The target is a bacterial type II toxin-antitoxin system toxin of the RelE/ParE family.

Target sequence: MNLRILVSAIEDLDLGRLFYERQGEGLGAYFLNSLFSEIDSLILYAGIHRKVFGYHRLIARRFPYGVYYRVEDDEVVVVWRVLDLRRSPARIRREVEG

Starting binder sequence: MEIKEVVKILFKLVKEVMKTASRKERRKKVLEAADEYLSQFPFISGRQKAKIMLQVLPFLAKASR

Modelled complex:
């Protein structure tokens, strides 16, 4: 199983990094390491997470973030968005559905 | 070719795109060019590519003002 992270998800991750780094030195790096660990787990667990808005959603364990992904051709995990779950469901739906 | 060399060439590419792109489109064009460039190297994992792309974003923010 191969992993592809879309530019949109990279931008989402950078926004999260910046948000947490402003709260404390090094928290941005901790956020990224935690989120990448969750994303890496998709190499093994892709497809088991519930779908919302047409995407599988992995709920991160240490940060209130959702990783929205699809499995393409049963071979590639494509991460579309990485969004703060504290946002309203309507806002999240708009951002995921684009 | 090694990841070190790939990253070196990437930042040269980023600088060139920044010269030719309008301020309004610069960020988008750089990210698209970087994504396309890195995708041609199968030895670079999706995780490594994402990490490299995350290094480009602070550079763009600083240079795009």
């Amino acid at each position: 199983m191969n992993l592809r992270i879309l530019v949109s998800a990279i931008e989402d991750l950078d926004l999260g990094r910046l948000f947490y780094e402003r709260q404390g030195e090094g928290l941005g790096a901790y956020f990224l390491n935690s989120l990448f660990s969750e994303i890496d787990s998709l190499i093994l667990y892709a497809g088991i997470h519930r779908k919302v808005f047409g995407y599988h959603r992995l709920i991160a364990r240490r940060f209130p973030y959702g990783v929205y992904y699809r499995v393409e051709d049963d071979e590639v995990v494509v991460v579309w968005r990485v969004l703060d779950l504290r946002r309203s469901p309507a806002r999240i739906r708009r951002e995921v559905e684009g | 070719m090694e990841i070190k060399e790939v990253v070196k060439i990437l930042f040269k590419l980023v600088k060139e795109v920044m010269k030719t792109a309008s301020r309004k489109e610069r960020r988008k064009k750089v990210l698209e060019a970087a994504d396309e460039y890195l995708s041609q190297f199968p030895f670079i994992s999706g995780r490594q590519k994402a990490k490299i792309m995350l290094q480009v974003l602070p550079f763009l923010a600083k240079a795009s003002r």

All structures and binding outcomes here are computational estimates, and none has been measured.

The first variant was L31->M/M53->Y. In the starting binder, L31 on helix 2 rested against target V7 and E11, and M53 on helix 3 against target I10. The predictions gave reason to expect much weaker binding. The variant had no reliable placement on the target. A longer side chain and a bulky ring may have crowded this patch, though neither swap was tested alone.

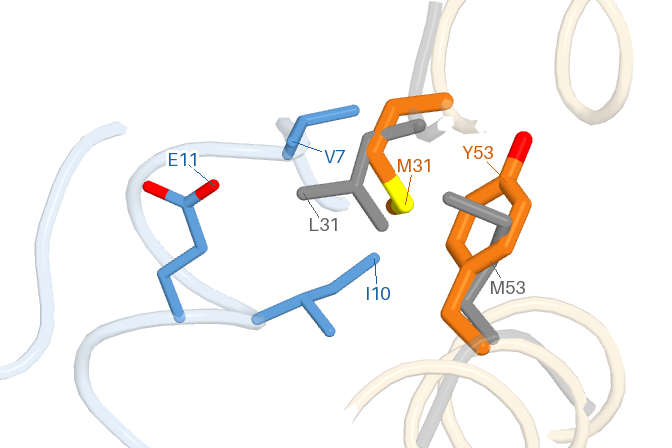
L31->M/M53->Y near target V7, I10 and E11, with old side chains in gray, new ones in orange and target residues in blue. The close-ups each come from a single predicted structure, whose polar contacts are dashed; the description keeps to bonds found in a majority of the models.

In L54->P/L57->T, both swaps fell on binder helix 3, where L54 lay among target I10, D14, L32 and F36, and L57 touched target D14. My guess from the modelling was that the pair greatly weakened binding. No dependable complex emerged. Proline tends to break helices, and here it also replaced the leucine with the broadest reach across the target.

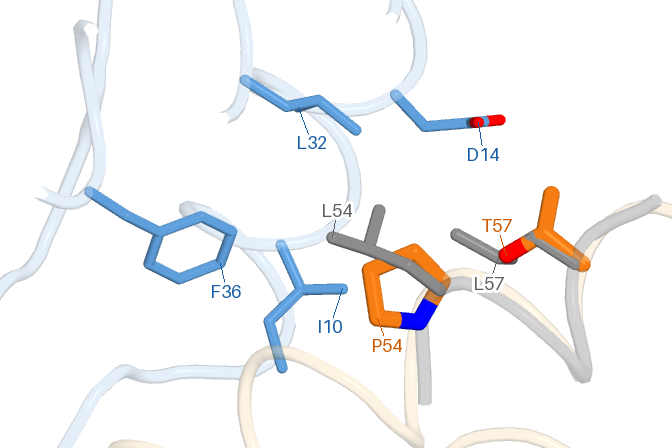
L54->P/L57->T laid onto the earlier design's pose, with target I10, D14, L32 and F36.

D35->L/L57->Y replaced the binder's helix 2 aspartate beside target V7 and the leucine against target D14. With these swaps in place, the binder was predicted to bind far worse. Its position on the target became uncertain. Leucine beside a valine looks reasonable, so the aspartate may have had a role beyond that contact, or tyrosine may have been too large.

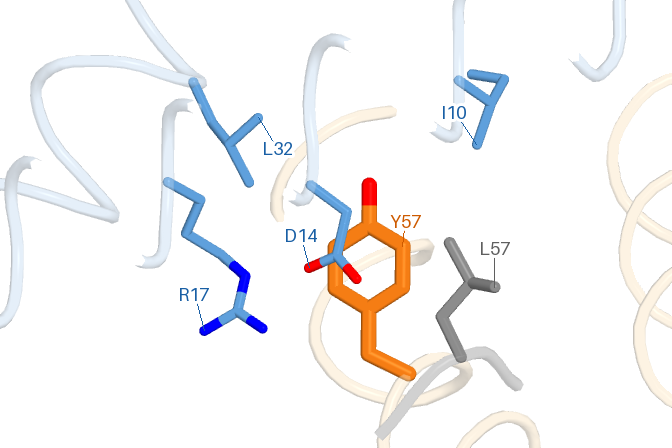
L57->Y with target I10, D14, R17 and L32.

L31->S/D35->L changed both binder residues that touched target V7, with L31 also reaching target E11. The computed effect on binding was strongly detrimental, and the starting binder remained the working design. Again there was no trustworthy pose. Serine would have removed much of the nonpolar cover over V7, but D35->L, shared with the previous variant, was also a suspect.

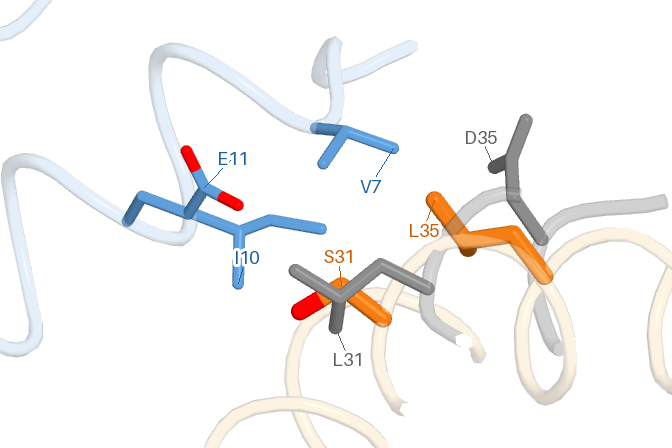
L31->S/D35->L with target V7, I10 and E11.

M53->I/L57->I put isoleucine at the binder positions facing target I10 and D14, respectively. This variant's affinity was estimated to be higher than the starting binder's, and it became the working design. Each isoleucine kept its predecessor's partner, so the contacts did not explain the gain. Compact, branched hydrocarbon side chains may have fitted more snugly at one or both sites.

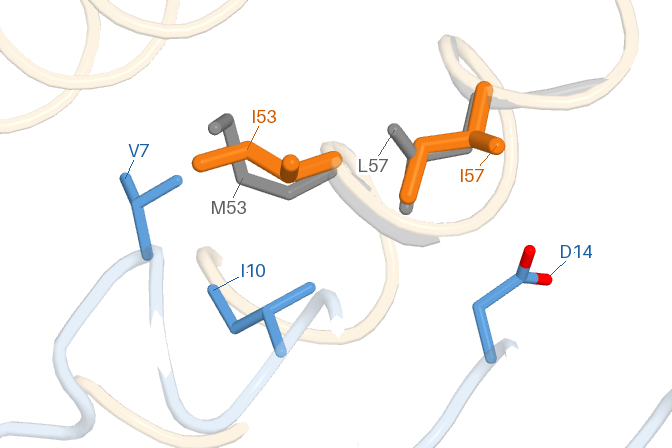
M53->I/L57->I with target V7, I10 and D14.

D35->W/K51->M removed two charges from the binder, the aspartate by target V7 and the helix 3 lysine lying against target F36. There was reason to expect a large loss of affinity. W35 touched target R4 and I10 in place of V7, while M51 stayed on F36. The large ring may have fitted poorly, although the loss of a polar group at either position could also have mattered.

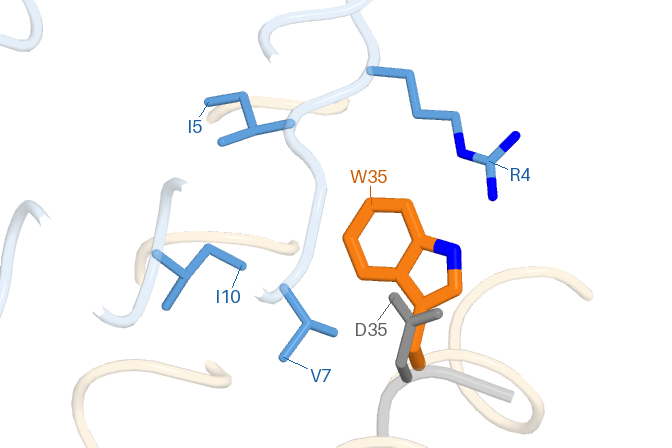
D35->W with target R4, I5, V7 and I10.

I53->A/L54->E altered neighboring binder residues that both touched target I10, with L54 also meeting D14, L32 and F36. My reading of the prediction was that binding weakened sharply. The variant could not be placed with confidence. Alanine probably left I10 less covered, while glutamate would have put a negative charge into a largely nonpolar patch beside the target's acidic D14.

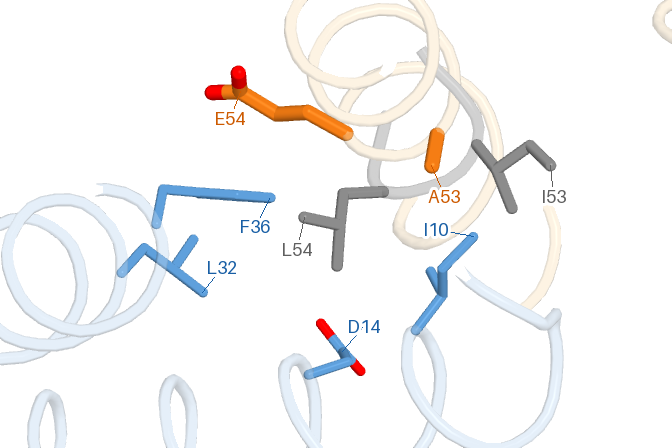
I53->A/L54->E laid onto the earlier design's pose, with target I10, D14, L32 and F36.

G46->A added a methyl group on binder helix 3, where the glycine had only grazed L3 and I5 on a target strand. With alanine in place, the modelled binder bound far better, and the swap joined the working design. A46 settled against both strand residues. Binder A50 lost touch with target I5, and binder R47 no longer pressed against target D40 but kept their salt bridge. The methyl probably filled a small hydrophobic gap, and alanine also favors a helix more than glycine does.

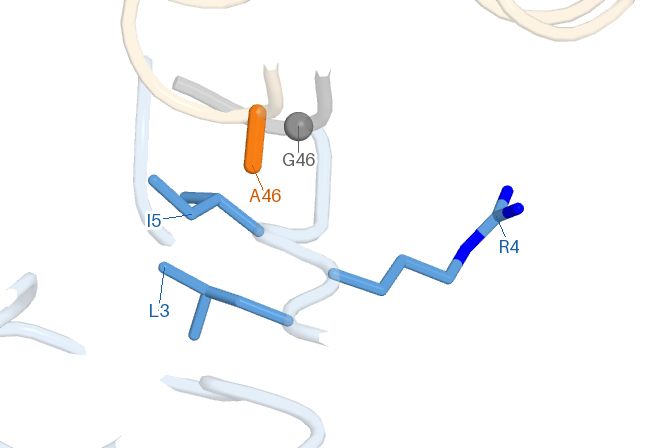
G46->A with target L3, R4 and I5.

I3->K changed a residue on binder helix 1 that had no consistent contact with the target. The predicted effect on binding was roughly neutral, and the working design kept I3. The lysine found no partner either, presumably because this position lay away from the interface.

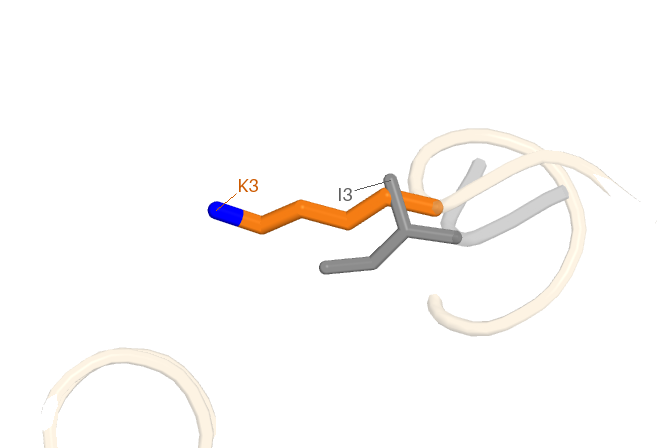
I3->K, with no target residue close enough to be drawn.

R27->L replaced the arginine on binder helix 2 that formed a salt bridge with target E11. The variant's affinity was estimated to be far below that of the working design. Leucine only brushed E11. Because this swap came alone, it gave direct support to the inference that the glutamate needed a long, positively charged partner here.

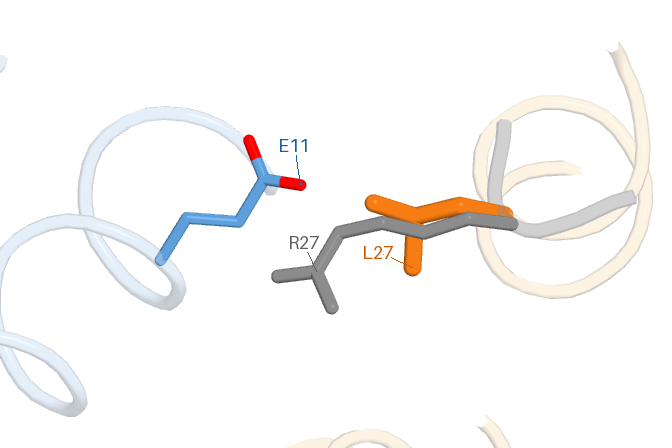
R27->L with target E11.

A50->S/L54->F changed the binder alanine tucked against target I10 and F36, along with the leucine that shared those partners and also touched D14 and L32. The computation gave reason to expect much weaker binding. It yielded no convincing arrangement of the two proteins. Phenylalanine preserved hydrophobicity but may have had the wrong shape, and serine brought a hydroxyl into nonpolar surroundings.

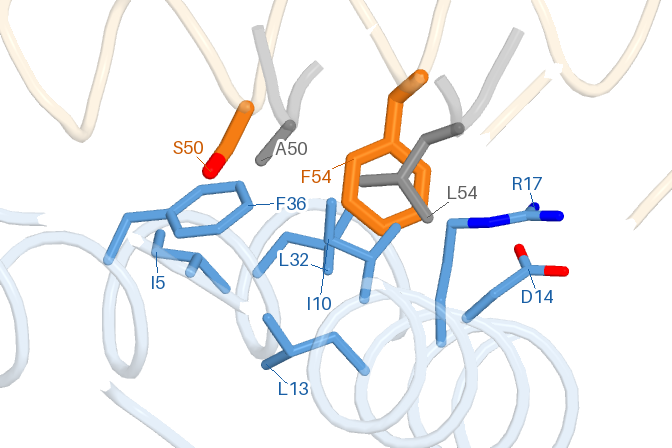
A50->S/L54->F with target I5, I10, L13, D14, R17, L32 and F36.

In R47->D/I57->T, the binder's helix 3 arginine had lain against target F36 and formed a salt bridge with D40, while I57 had touched target D14. My guess from the model was that binding became much weaker. D47 sat close to the like-charged D40, and binder A46 lost target I5. T57 kept the D14 contact and hydrogen-bonded to target D14 and R17, and binder R27 gained a salt bridge with D14. Repulsion at D40 probably outweighed these additions.

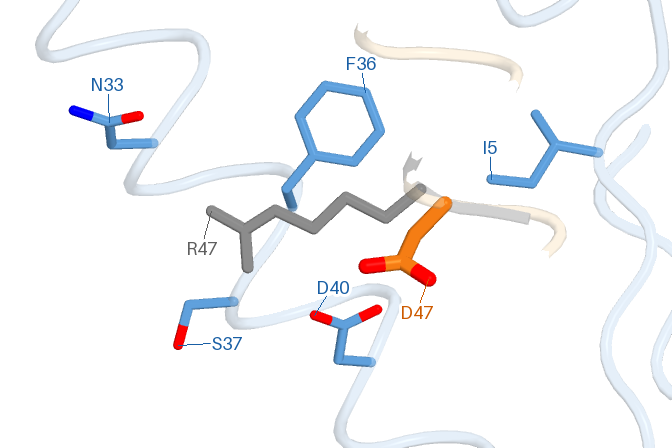
R47->D with target I5, N33, F36, S37 and D40.

A50->E/K51->R changed two binder residues that touched target F36, with A50 also against I10. With both swaps in place, the binder was expected to bind far less well. Its docking was too uncertain to interpret. Lysine to arginine preserved the charge, so I suspected the glutamate more, since it brought bulk and charge to a nonpolar spot that had held only a methyl.

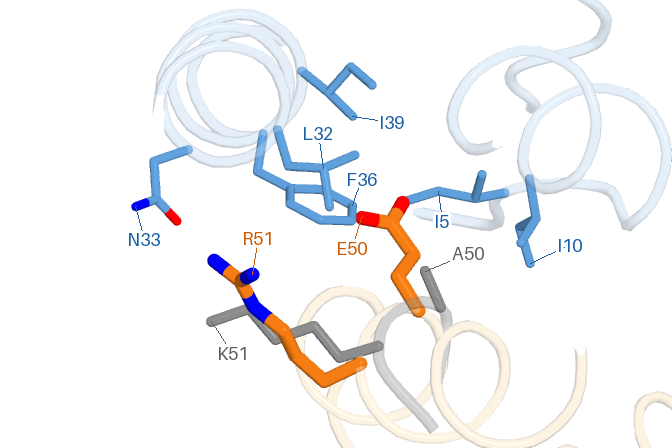
A50->E/K51->R laid onto the earlier design's pose, with target I5, I10, L32, N33, F36 and I39.

L31->F/R47->N replaced the binder leucine against target V7 and E11 and the arginine that engaged target F36 and D40. The modelled effect on binding was severely detrimental. F31 left V7 to lie against I10, E11 and D14, and N47 made only a hydrogen bond to D40. Binder R27 traded its E11 salt bridge for one with D14, holding E11 through the backbone instead, and binder A46 lost target I5. With both original salt bridges gone, the new contacts apparently could not compensate.

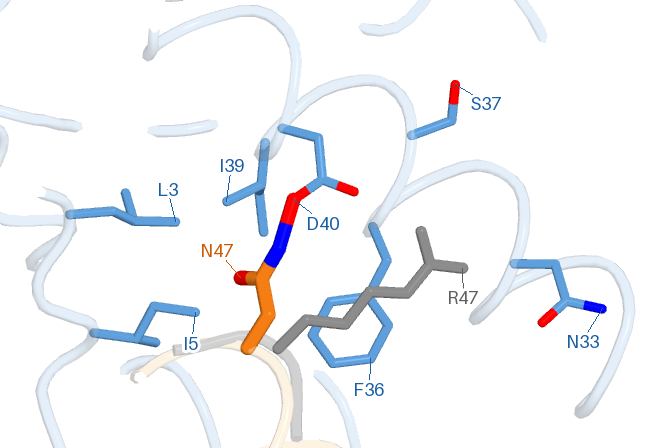
R47->N with target L3, I5, N33, F36, S37, I39 and D40.

K51->Q/P58->A changed the binder lysine against target F36 and a proline with no lasting target contact. The variant's affinity was estimated to exceed that of the working design, and both swaps were carried forward. Q51 still lay against F36 and A58 remained out of contact, so these contacts offered no explanation. Removing the proline may have steadied helix 3, or a neutral polar side chain may have suited position 51.

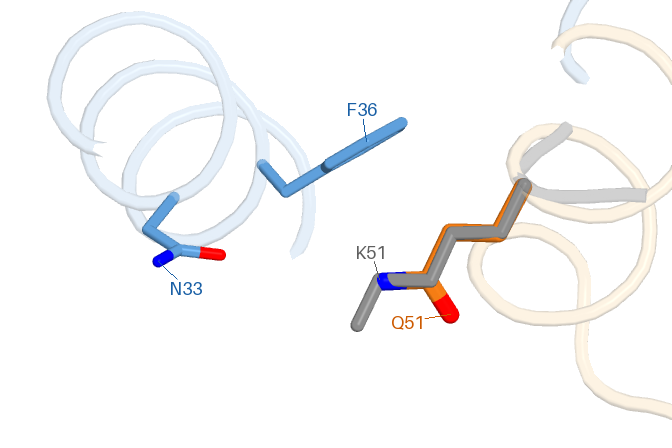
K51->Q with target N33 and F36.

L31->V/R47->S shortened two binder side chains. L31 had touched target V7 and E11, and R47, in the updated working design, hydrogen-bonded to target N33 besides engaging F36 and D40. There was reason to expect far weaker binding. V31 reached only V7, and S47 offered just a hydrogen bond to D40. Binder R27 gained a salt bridge with target D14, while binder I57 lost a contact it had by then with target E11. As with asparagine, a short neutral residue seemed a poor substitute for the arginine, though valine may have shared the cost.

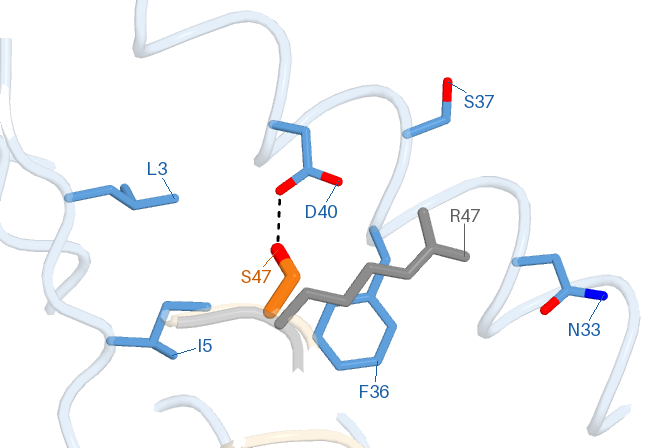
R47->S with target L3, I5, N33, F36, S37 and D40.

R27->W/A46->L enlarged the binder residues at the salt bridge with target E11 and against target L3 and I5. I took the prediction to mean a steep drop in affinity. W27 made a hydrogen bond to E11 in place of the salt bridge. L46 added target R4 to its partners, but binder L54 lost target F36. The missing charge could have been enough, as R27->L suggested, and the leucine may also have levered helix 3 away.

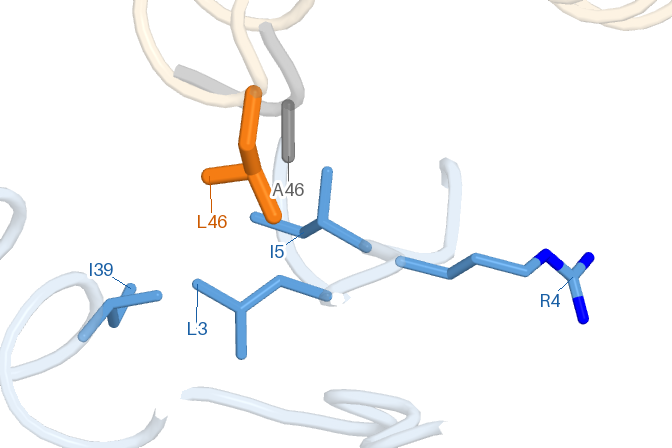
A46->L with target L3, R4, I5 and I39.

A46->V/Q51->K placed a branched residue where the binder's alanine met target L3 and I5, and restored lysine where glutamine met target F36. With this pair in place, the binder was predicted to bind worse, by a clear but not drastic margin. Both positions kept their partners, leaving the cause open. Valine may have been too bulky or less suited to the helix, or the lysine may have undone the earlier gain.

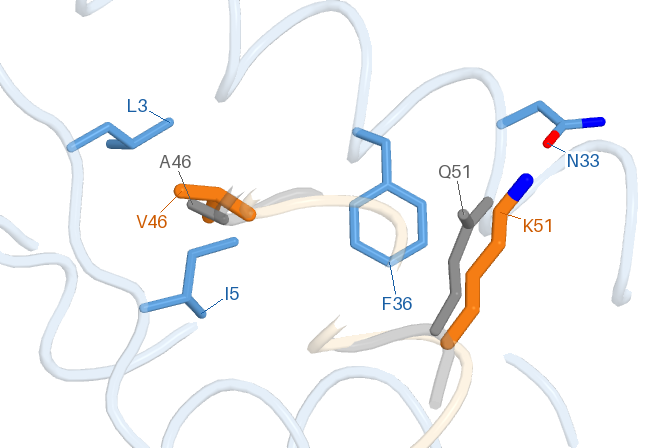
A46->V/Q51->K with target L3, I5, N33 and F36.

L31->M/L54->Q replaced the binder leucine against target V7 and E11 and the one among target I10, D14, L32 and F36. The computed effect on binding was highly unfavorable. M31 retained only V7, and Q54 only L32. A polar amide was probably a poor match for the hydrophobic patch, although methionine at 31 had also appeared in an earlier variant with a large predicted loss.

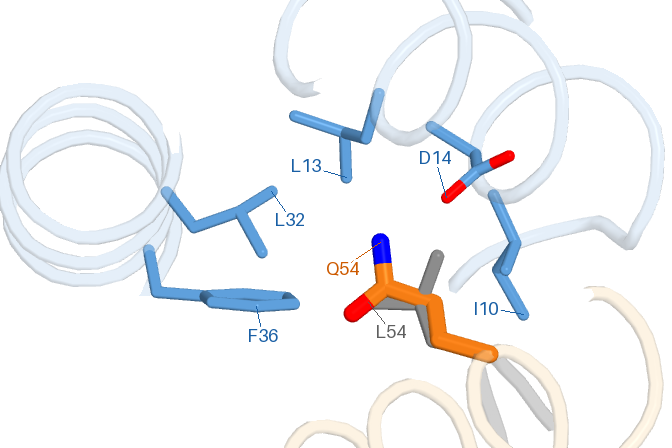
L54->Q with target I10, L13, D14, L32 and F36.

The best design overall carried G46->A/K51->Q/M53->I/L57->I/P58->A. It was predicted to bind far better than the starting binder, with a confidently modelled interface.

Final binder sequence: MEIKEVVKILFKLVKEVMKTASRKERRKKVLEAADEYLSQFPFISARQKAQIILQVIAFLAKASR

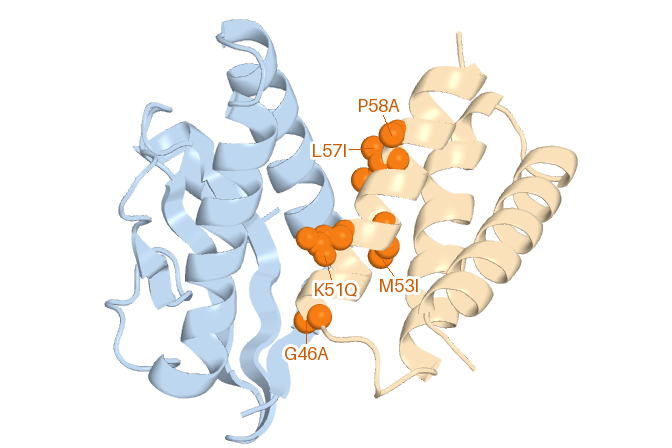
The whole final complex, with the target in pale blue, the binder in pale orange and side chains that differ from the start as orange spheres.

The predictions favored a binder that fitted modest nonpolar side chains against the target's hydrophobic surface and met the flanking acids with arginines. On binder helix 3, that meant leucine at 54 among target I10, L32 and F36, alanine at 50 against I10 and F36, and alanine at 46 against L3 and I5, the only gain traced to a single swap. Isoleucines at binder 53 and 57, finally facing target I10 and E11, were favored as a pair, as were glutamine at 51 by target F36 and alanine at 58. On helix 2, binder L31 and D35 covered target V7, and no variant replacing either was favored. Binder R27 paired with target E11, and binder R47 paired with target D40 while also reaching N33 and F36.

The predictions argued against giving up either arginine, even for a residue that could still hydrogen-bond, and against placing an acid next to target D40. They also disfavored variants with polar or charged residues at binder 50 or 54, proline at 54, anything larger than alanine at 46, or new aromatic rings in the interface. Most of these cautions came from paired swaps, so they are less certain for any one residue than the preferences for R27 and A46.